The starting design is a 67-residue minibinder modelled against an LLM class flavin-dependent oxidoreductase from the Terrabacteria group.

Target: MNSEHMILGVALTNSFGAHPAAWRLPHVNPEAYTDIDVTVEHARTAERGGLQFVFIADRLFLHGDLAVSNPLFNMDPIVTLSAVAQATERIGLAGTASTSFFEPYLLARQLKTLDVISNGRVGWNAVPSFEPDAFANFGKEPPAREKKYERLHEVMQVVQALWGSWGYEAGKPDQQEGTPIRHM

Starting design: DEDEQYFVWLRPMFPEGSEIAFLDEDGDPIFLRVVEDENGNPIAVQIDADEVEDEAARRLAEEALSN

A model of the two together, with the target as the first chain:
């Protein structure tokens, strides 16, 4: 694939698509949703194909009739990417984590941990979450759109500031003579 | 009901001005551009397909991602 100046990625799908009953289709493997080997093989295929990153979306809710919708929980993108990190060498790993439901420090630490595990390949897909069912799972009413985006931008700033203070070399001190760790 | 999404790389993997294409879970192409936020941090923001500056690269990326 040659987009000359375009960076290429792909979503890793461990779901059956957006339709809640898709897992019931005859040609779909219903166990693939939770089969980490399927996810890992997709990521390895993307890496062999020369893609620069994979990403995992997140849904923080299950809803609806089990006869119609996915009967399993939604796997956590960051935890899932730690398994992918061990099975891949160079491809970027972007995980979705909602700014509405994560405490900024804990989120920053979780993503930094994945960065350490992956030897520097982590990206974060920051979303404010829209679905009322997701807010209900956290015992919350959905806030106004403006408030969700205010929090999103605030959390992004805090997380990036924490990353900068912890250092991008995975906490290794700069051993060069007299030079402090670069702005860490 | 469209949620905006922002990609932030813990280590700056892609320089400012980079254009990114990927397929979402439904197989639809999504396009991003790396810009600098007000604090100097690179972030990737979603852009429309007709905002991609290199239209030939966009078409090649769409063809390559569709197989």
């Amino acid at each position: 694939m040659n987009s000359e100046h375009m960076i290429l990625g792909v979503a890793l799908t461990n779901s059956f698509g957006a339709h809640p009953a898709a897992w019931r289709l005859p040609h779909v493997n219903p166990e693939a949703y939770t089969d980490i080997d399927v996810t890992v093989e997709h990521a390895r295929t993307a890496e062999r194909g020369g893609l620069q990153f994979v990403f995992i979306a997140d849904r923080l809710f299950l809803h609806g009739d089990l006869a119609v919708s996915n009967p399993l929980f939604n796997m956590d993108p960051i935890v899932t990417l730690s398994a992918v990190a061990q099975a891949t060498e160079r491809i970027g790993l972007a995980g979705t984590a909602s700014t509405s439901f994560f405490e900024p420090y804990l989120l920053a630490r979780q993503l930094k941990t994945l960065d350490v595990i992956s030897n520097g390949r982590v990206g974060w897909n920051a979303v404010p979450s829209f679905e009322p069912d997701a807010f209900a799972n956290f015992g919350k009413e959905p806030p106004a759109r403006e408030k969700k985006y205010e929090r999103l931008h605030e959390v992004m700033q805090v997380v990036q500031a924490l990353w900068g203070s912890w250092g991008y070399e995975a906490g290794k001190p700069d051993q060069q003579e007299g030079t402090p760790i670069r702005h860490m | 009901d469209e949620d905006e999404q922002y990609f932030v790389w813990l280590r700056p993997m892609f320089p400012e001005g980079s254009e990114i294409a990927f397929l979402d879970e439904d197989g639809d192409p999504i396009f991003l551009r790396v810009v600098e936020d007000e604090n100097g941090n690179p972030i990737a923001v979603q852009i429309d397909a007709d905002e991609v500056e290199d239209e030939a690269a966009r078409r090649l990326a769409e063809e390559a991602l569709s197989n």

The binder's first strand pairs with the target's backbone around W124 and A126, and its second strand does so around I7, G9 and A11. A binder loop between them passes the target's D115 and R121. All structures and binding effects here are model predictions, and experiments might show otherwise.

Would you expect D3→V, W9→M and E25→W, all in binder loops, to help engagement? No, they are predicted to hinder it, and the starting design stays. V3 still touches the target's F130, but M9 only grazes V122, where tryptophan lay against F53, A94, V122 and G123. W25 adds contact with the target's T13 and A18 but forfeits a salt bridge to R59. Either loss could be responsible.

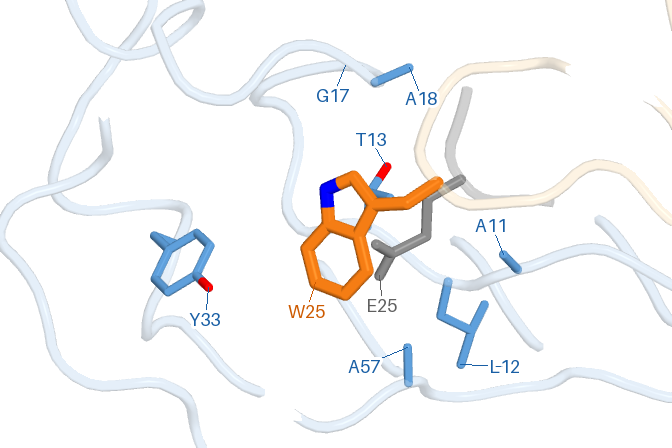
E25→W near the target's T13, A18 and A57, with the old side chain gray, the new one orange and target residues blue. Each close-up shows one of several predicted models, with close polar atoms joined by dashes; the discussion ignores those that don't recur across predictions.

Would a mutant with Y6→I in the first strand be preferred over the starting design? No, neither is predicted to bind better, so tyrosine stays. Isoleucine keeps the backbone bond to the target's A126 and contact with M156, but misses L152 and H153. A new salt bridge from binder D1 to target R145 may compensate.

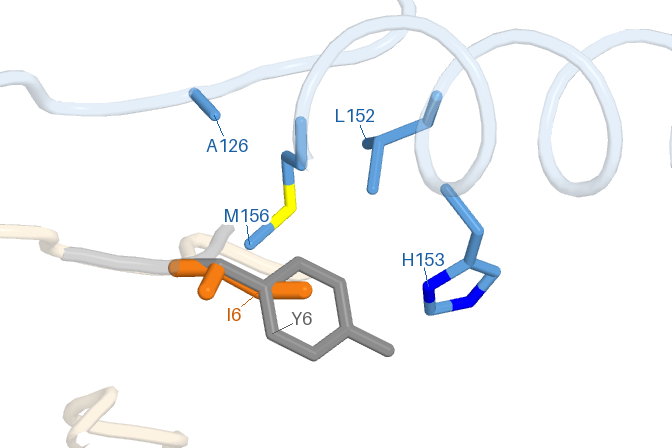
Y6→I beside the target's A126, L152, H153 and M156.

Will the loop replacements L10→P and E16→I, with A57→S in the helix, strengthen engagement? Yes, stronger binding is predicted, and all three carry forward. Proline gives up leucine's contact with the target's K112 and its backbone bond to V122, yet nestles against D115, V122 and W163. I16 makes no lasting contact, and S57 only brushes the target. Proline may steady the loop, but its contribution is not isolated.

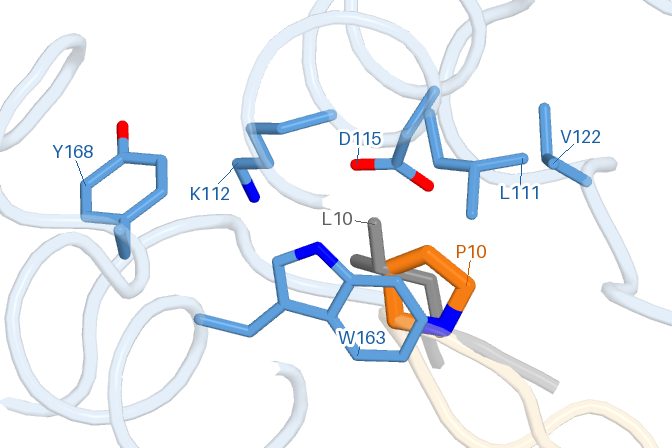
L10→P among the target's K112, D115, V122 and W163.

Claim: F22→L, in the second strand, improves on the best design so far. Agree or disagree? Agree, it is predicted to bind better and is kept. Leucine retains the ring's contacts with the target's G9, F53 and F55 and adds V10. Binder L23 gains a backbone bond to G9, while E19 loses one to I7. The smaller hydrophobic side chain probably lets this part of the strand settle closer.

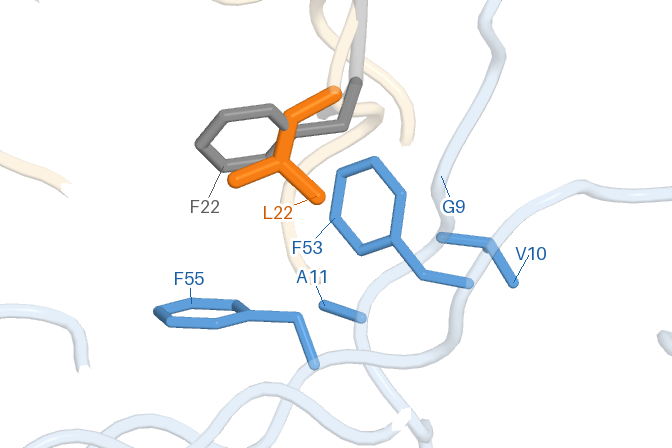
F22→L beside the target's G9, V10, F53 and F55.

True or false: the loop replacements E4→L and D54→L change binding very little. True, by prediction, and neither is adopted. Position 4 touches the target's Y149 either way, and its hydrogen bond there uses the backbone, which leucine also supplies. L54 gains contact with the target's M6 without evident benefit.

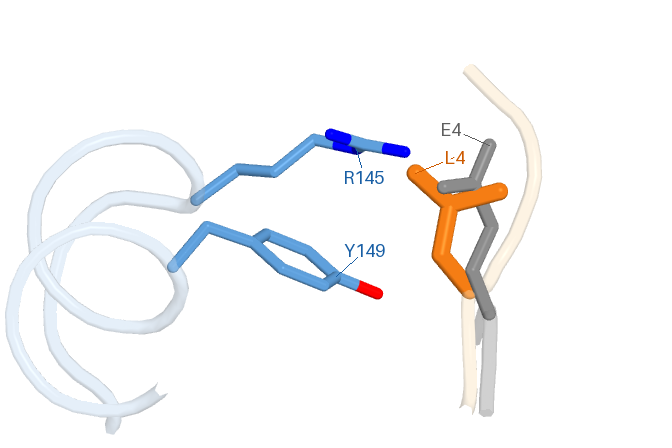
E4→L near the target's R145 and Y149.

Would you expect Y6→I, R11→N in the connecting loop and D37→Y in the third strand to help? No, weaker binding is predicted, and the mutant is dropped. I6 lacks tyrosine's contacts with the target's L152 and H153, and its backbone bond to N125. N11 removes a positive charge near the target's K112, but reduces the D115 salt bridge to a neutral hydrogen bond. Y37 finds no stable partner. The losses at 6 and 11 are both plausible causes.

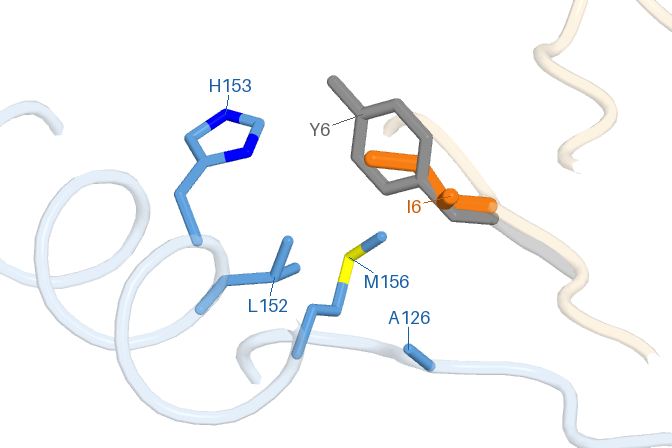
Y6→I with the target's A126, L152, H153 and M156.

Would D3→E, in the N-terminal loop, be preferred over the best design so far? No, predicted binding is similar, so D3 remains. Glutamate is longer but has the same charge and rests on the same target residue, F130.

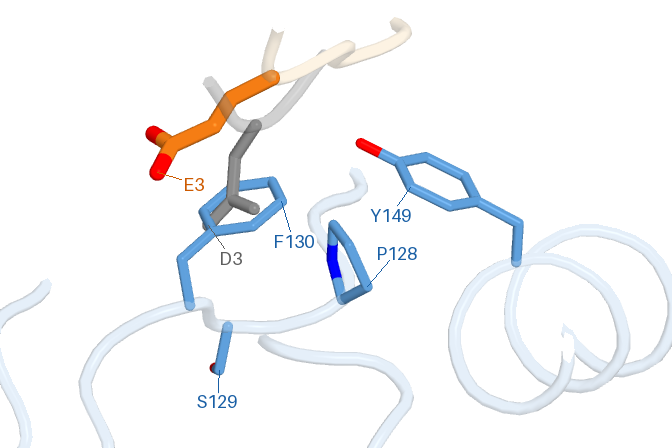
D3→E near the target's P128, F130 and Y149.

Will A21→P in the second strand and P42→E in the fourth strengthen engagement? No, predicted binding is far weaker, and both are discarded. A21 forms backbone bonds with the target's I7 and G9. Proline has no amide hydrogen to donate and loses the I7 bond, although it touches M6 and L8. Position 42 only skims the target's Q160 either way. Disrupted strand pairing is the likely cause, though removing P42 could also matter.

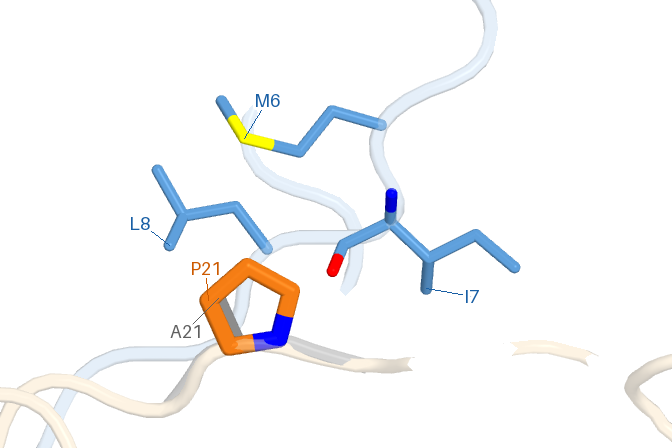
A21→P beside the target's M6, I7 and L8.

Claim: Y6→H with D54→N makes a better binder. Agree or disagree? Disagree, it is predicted to be about equal and is not kept. Histidine loses the target's H153 but preserves the backbone bonds and contacts with L152 and M156, adding a side-chain hydrogen bond to A126. Another flat ring apparently serves here. Position 54 remains barely in contact.

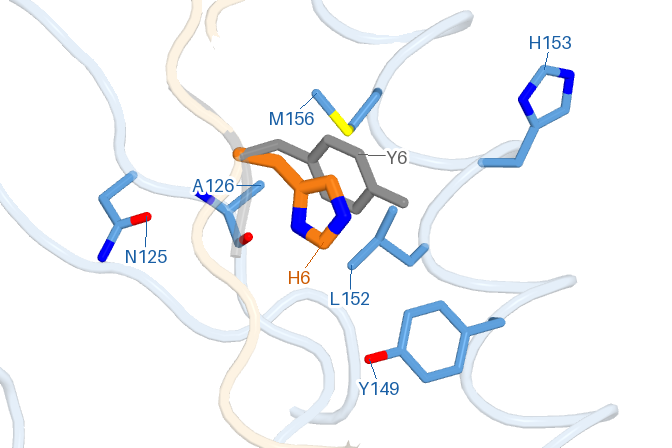
Y6→H among the target's N125, A126, L152, H153 and M156.

True or false: Y6→I alone, now made in the best design so far, changes binding very little. False, predicted binding deteriorates, so Y6 stays. Contacts with the target's L152 and H153 disappear, as does the backbone bond to N125. Binder D3 also leaves F130, and E4 loses its bond to Y149. The starting design tolerated this replacement, perhaps because it had no such N125 bond to lose and gained a salt bridge.

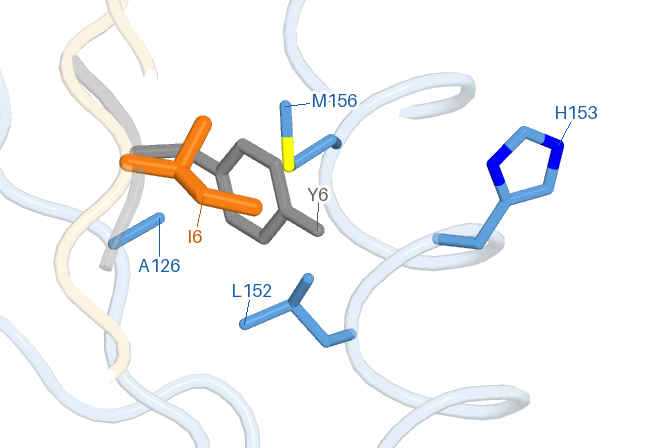
Y6→I next to the target's A126, L152, H153 and M156.

Would you expect S18→V, in the second strand, to help engagement? No, it is predicted to hinder it, and serine is retained. Valine rests against the target's I7, which serine hardly reaches. That looks like a favorable hydrophobic contact, so the contacts do not explain the result.

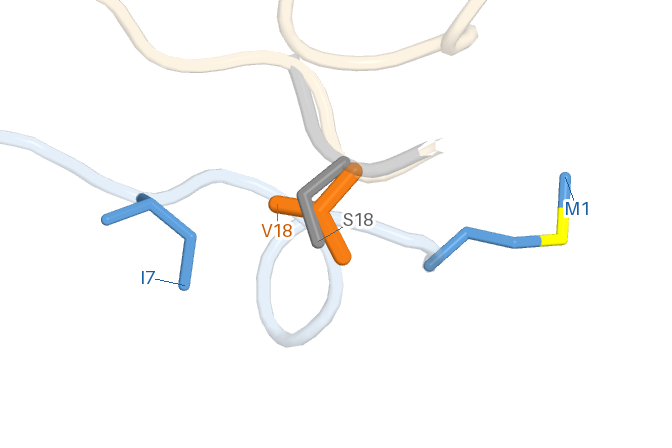
S18→V near the target's M1 and I7.

Would N41→F, in the fourth strand, be preferred over the best design so far? No, the prediction is about even, and N41 stays. Both side chains lie against the target's Q160, a polar partner that probably offers a large hydrophobic ring little advantage.

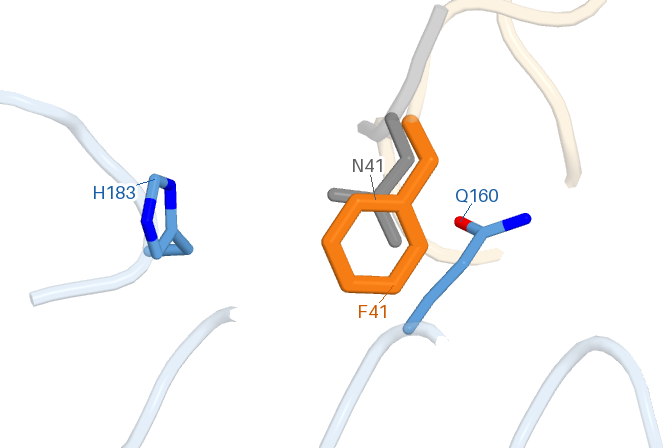
N41→F near the target's Q160 and H183.

Will D54→N alone strengthen engagement? No, predicted binding is about as strong, and it is not adopted. Asparagine turns a glancing contact with the target's S3 into a hydrogen bond to its backbone. Such a peripheral bond may gain little over bonding to water.

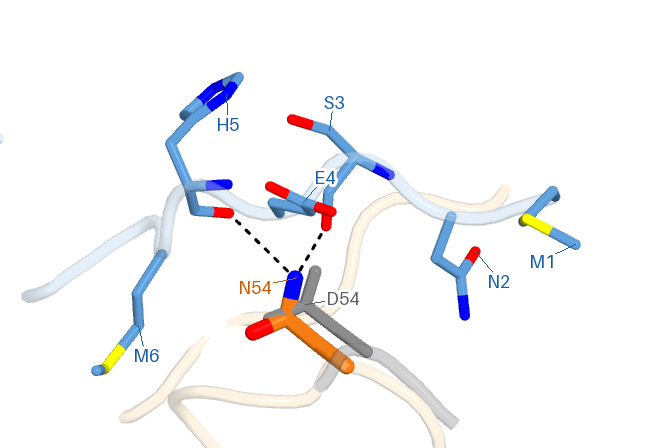
D54→N beside the target's N2, S3 and E4.

Claim: F7→Y and L22→I, in the first and second strands, make a better binder. Agree or disagree? Disagree, the pair is predicted to bind worse and is dropped. Y7 gains a hydrogen bond to the target's N125 but loses A94. I22, which branches closer to the backbone than leucine, keeps the target's F53 and F55 but misses G9 and V10. Poorer nonpolar packing at either position could explain the decline.

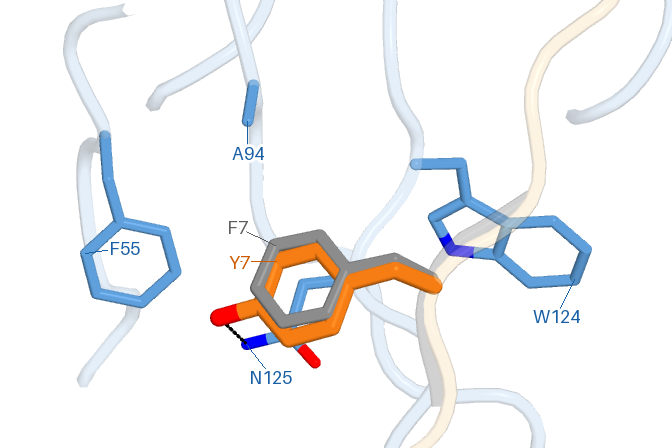
F7→Y among the target's F55, A94, W124 and N125.

True or false: V8→F, in the first strand, changes binding very little. False, predicted binding worsens, so V8 remains. Phenylalanine keeps valine's backbone bond to the target's W124 and its contacts with W124, Q160 and W163, and adds A126 and M156. No lost contact explains this, though the ring may crowd a space that valine already fits.

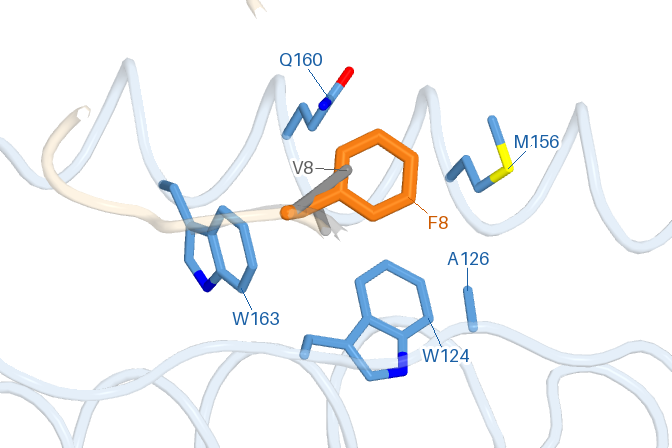
V8→F among the target's W124, A126, M156, Q160 and W163.

Would you expect F14→Y in the connecting loop and N67→Q at the C-terminus to help? Yes, binding is predicted to improve, and both carry forward. Y14 keeps contact with the target's I7 but leaves Q52 and F53, while position 67 has no persistent contact before or after. The contacts do not account for the gain, and neither replacement can be credited alone.

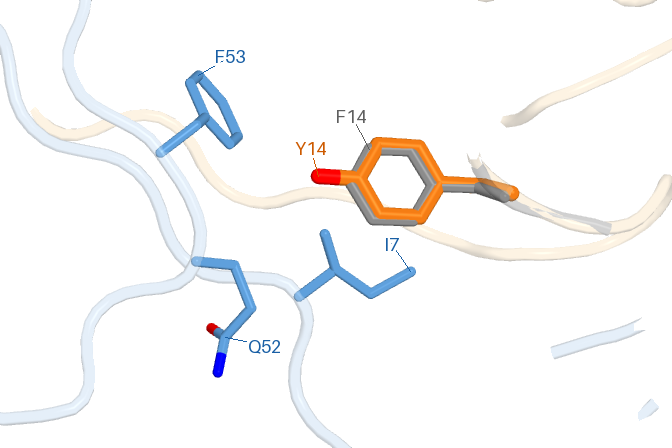
F14→Y near the target's I7, Q52 and F53.

Would R11→F with L22→D be preferred over the best design so far? No, predicted binding is far worse, and both are rejected. The mutant cannot be placed reliably on the target, so its contacts are unknown. Phenylalanine cannot form R11's salt bridge to the target's D115, and aspartate would bring a charge to the nonpolar patch of V10, F53 and F55. Either could be damaging.

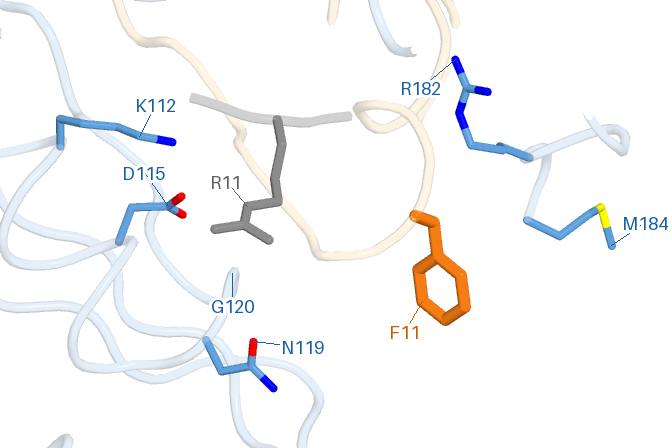
R11→F, with the mutant laid onto the earlier design's pose, near the target's K112, D115 and G120.

The best design overall carries L10→P, F14→Y, E16→I, F22→L, A57→S and N67→Q. It is predicted to bind far better than the starting design, with a confidently modelled interface.

Final design: DEDEQYFVWPRPMYPIGSEIALLDEDGDPIFLRVVEDENGNPIAVQIDADEVEDEASRRLAEEALSQ

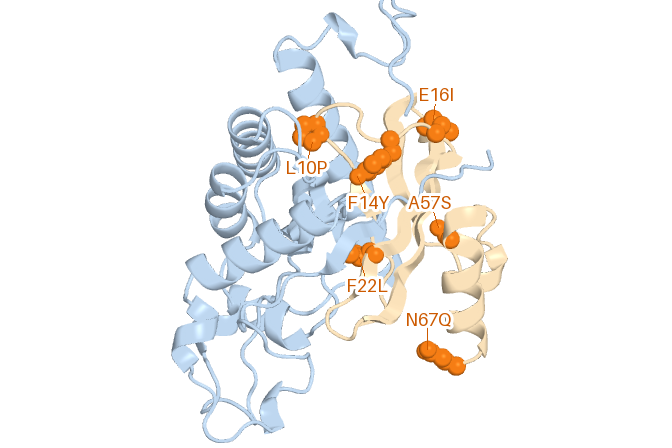
The final complex, with the target pale blue, the binder pale orange and side chains that differ from the start as orange spheres.

For this target, the predictions favor backbone pairing along two stretches: binder positions 6 and 8 with the target's A126 and W124, and positions 21 and 23 with its I7, G9 and A11. They favor a ring at 6 against the target's L152 and M156, compact valine at 8 beside W124 and W163, and leucine at 22 against V10, F53 and F55. Less certainly, because the evidence comes from combined replacements, they support phenylalanine at 7, tryptophan at 9, proline at 10, tyrosine at 14 and arginine at 11 to pair with the target's D115.

The predictions argue against a bulky ring at 8, valine at 18 and, in the improved design, isoleucine at 6. Proline at 21 and a negative charge at 22 also look best avoided, though neither appears alone. The replacements tried at binder positions 4, 41 and 54, like glutamate at 3, make little predicted difference, and extra contacts by themselves are no assurance of better modelled binding.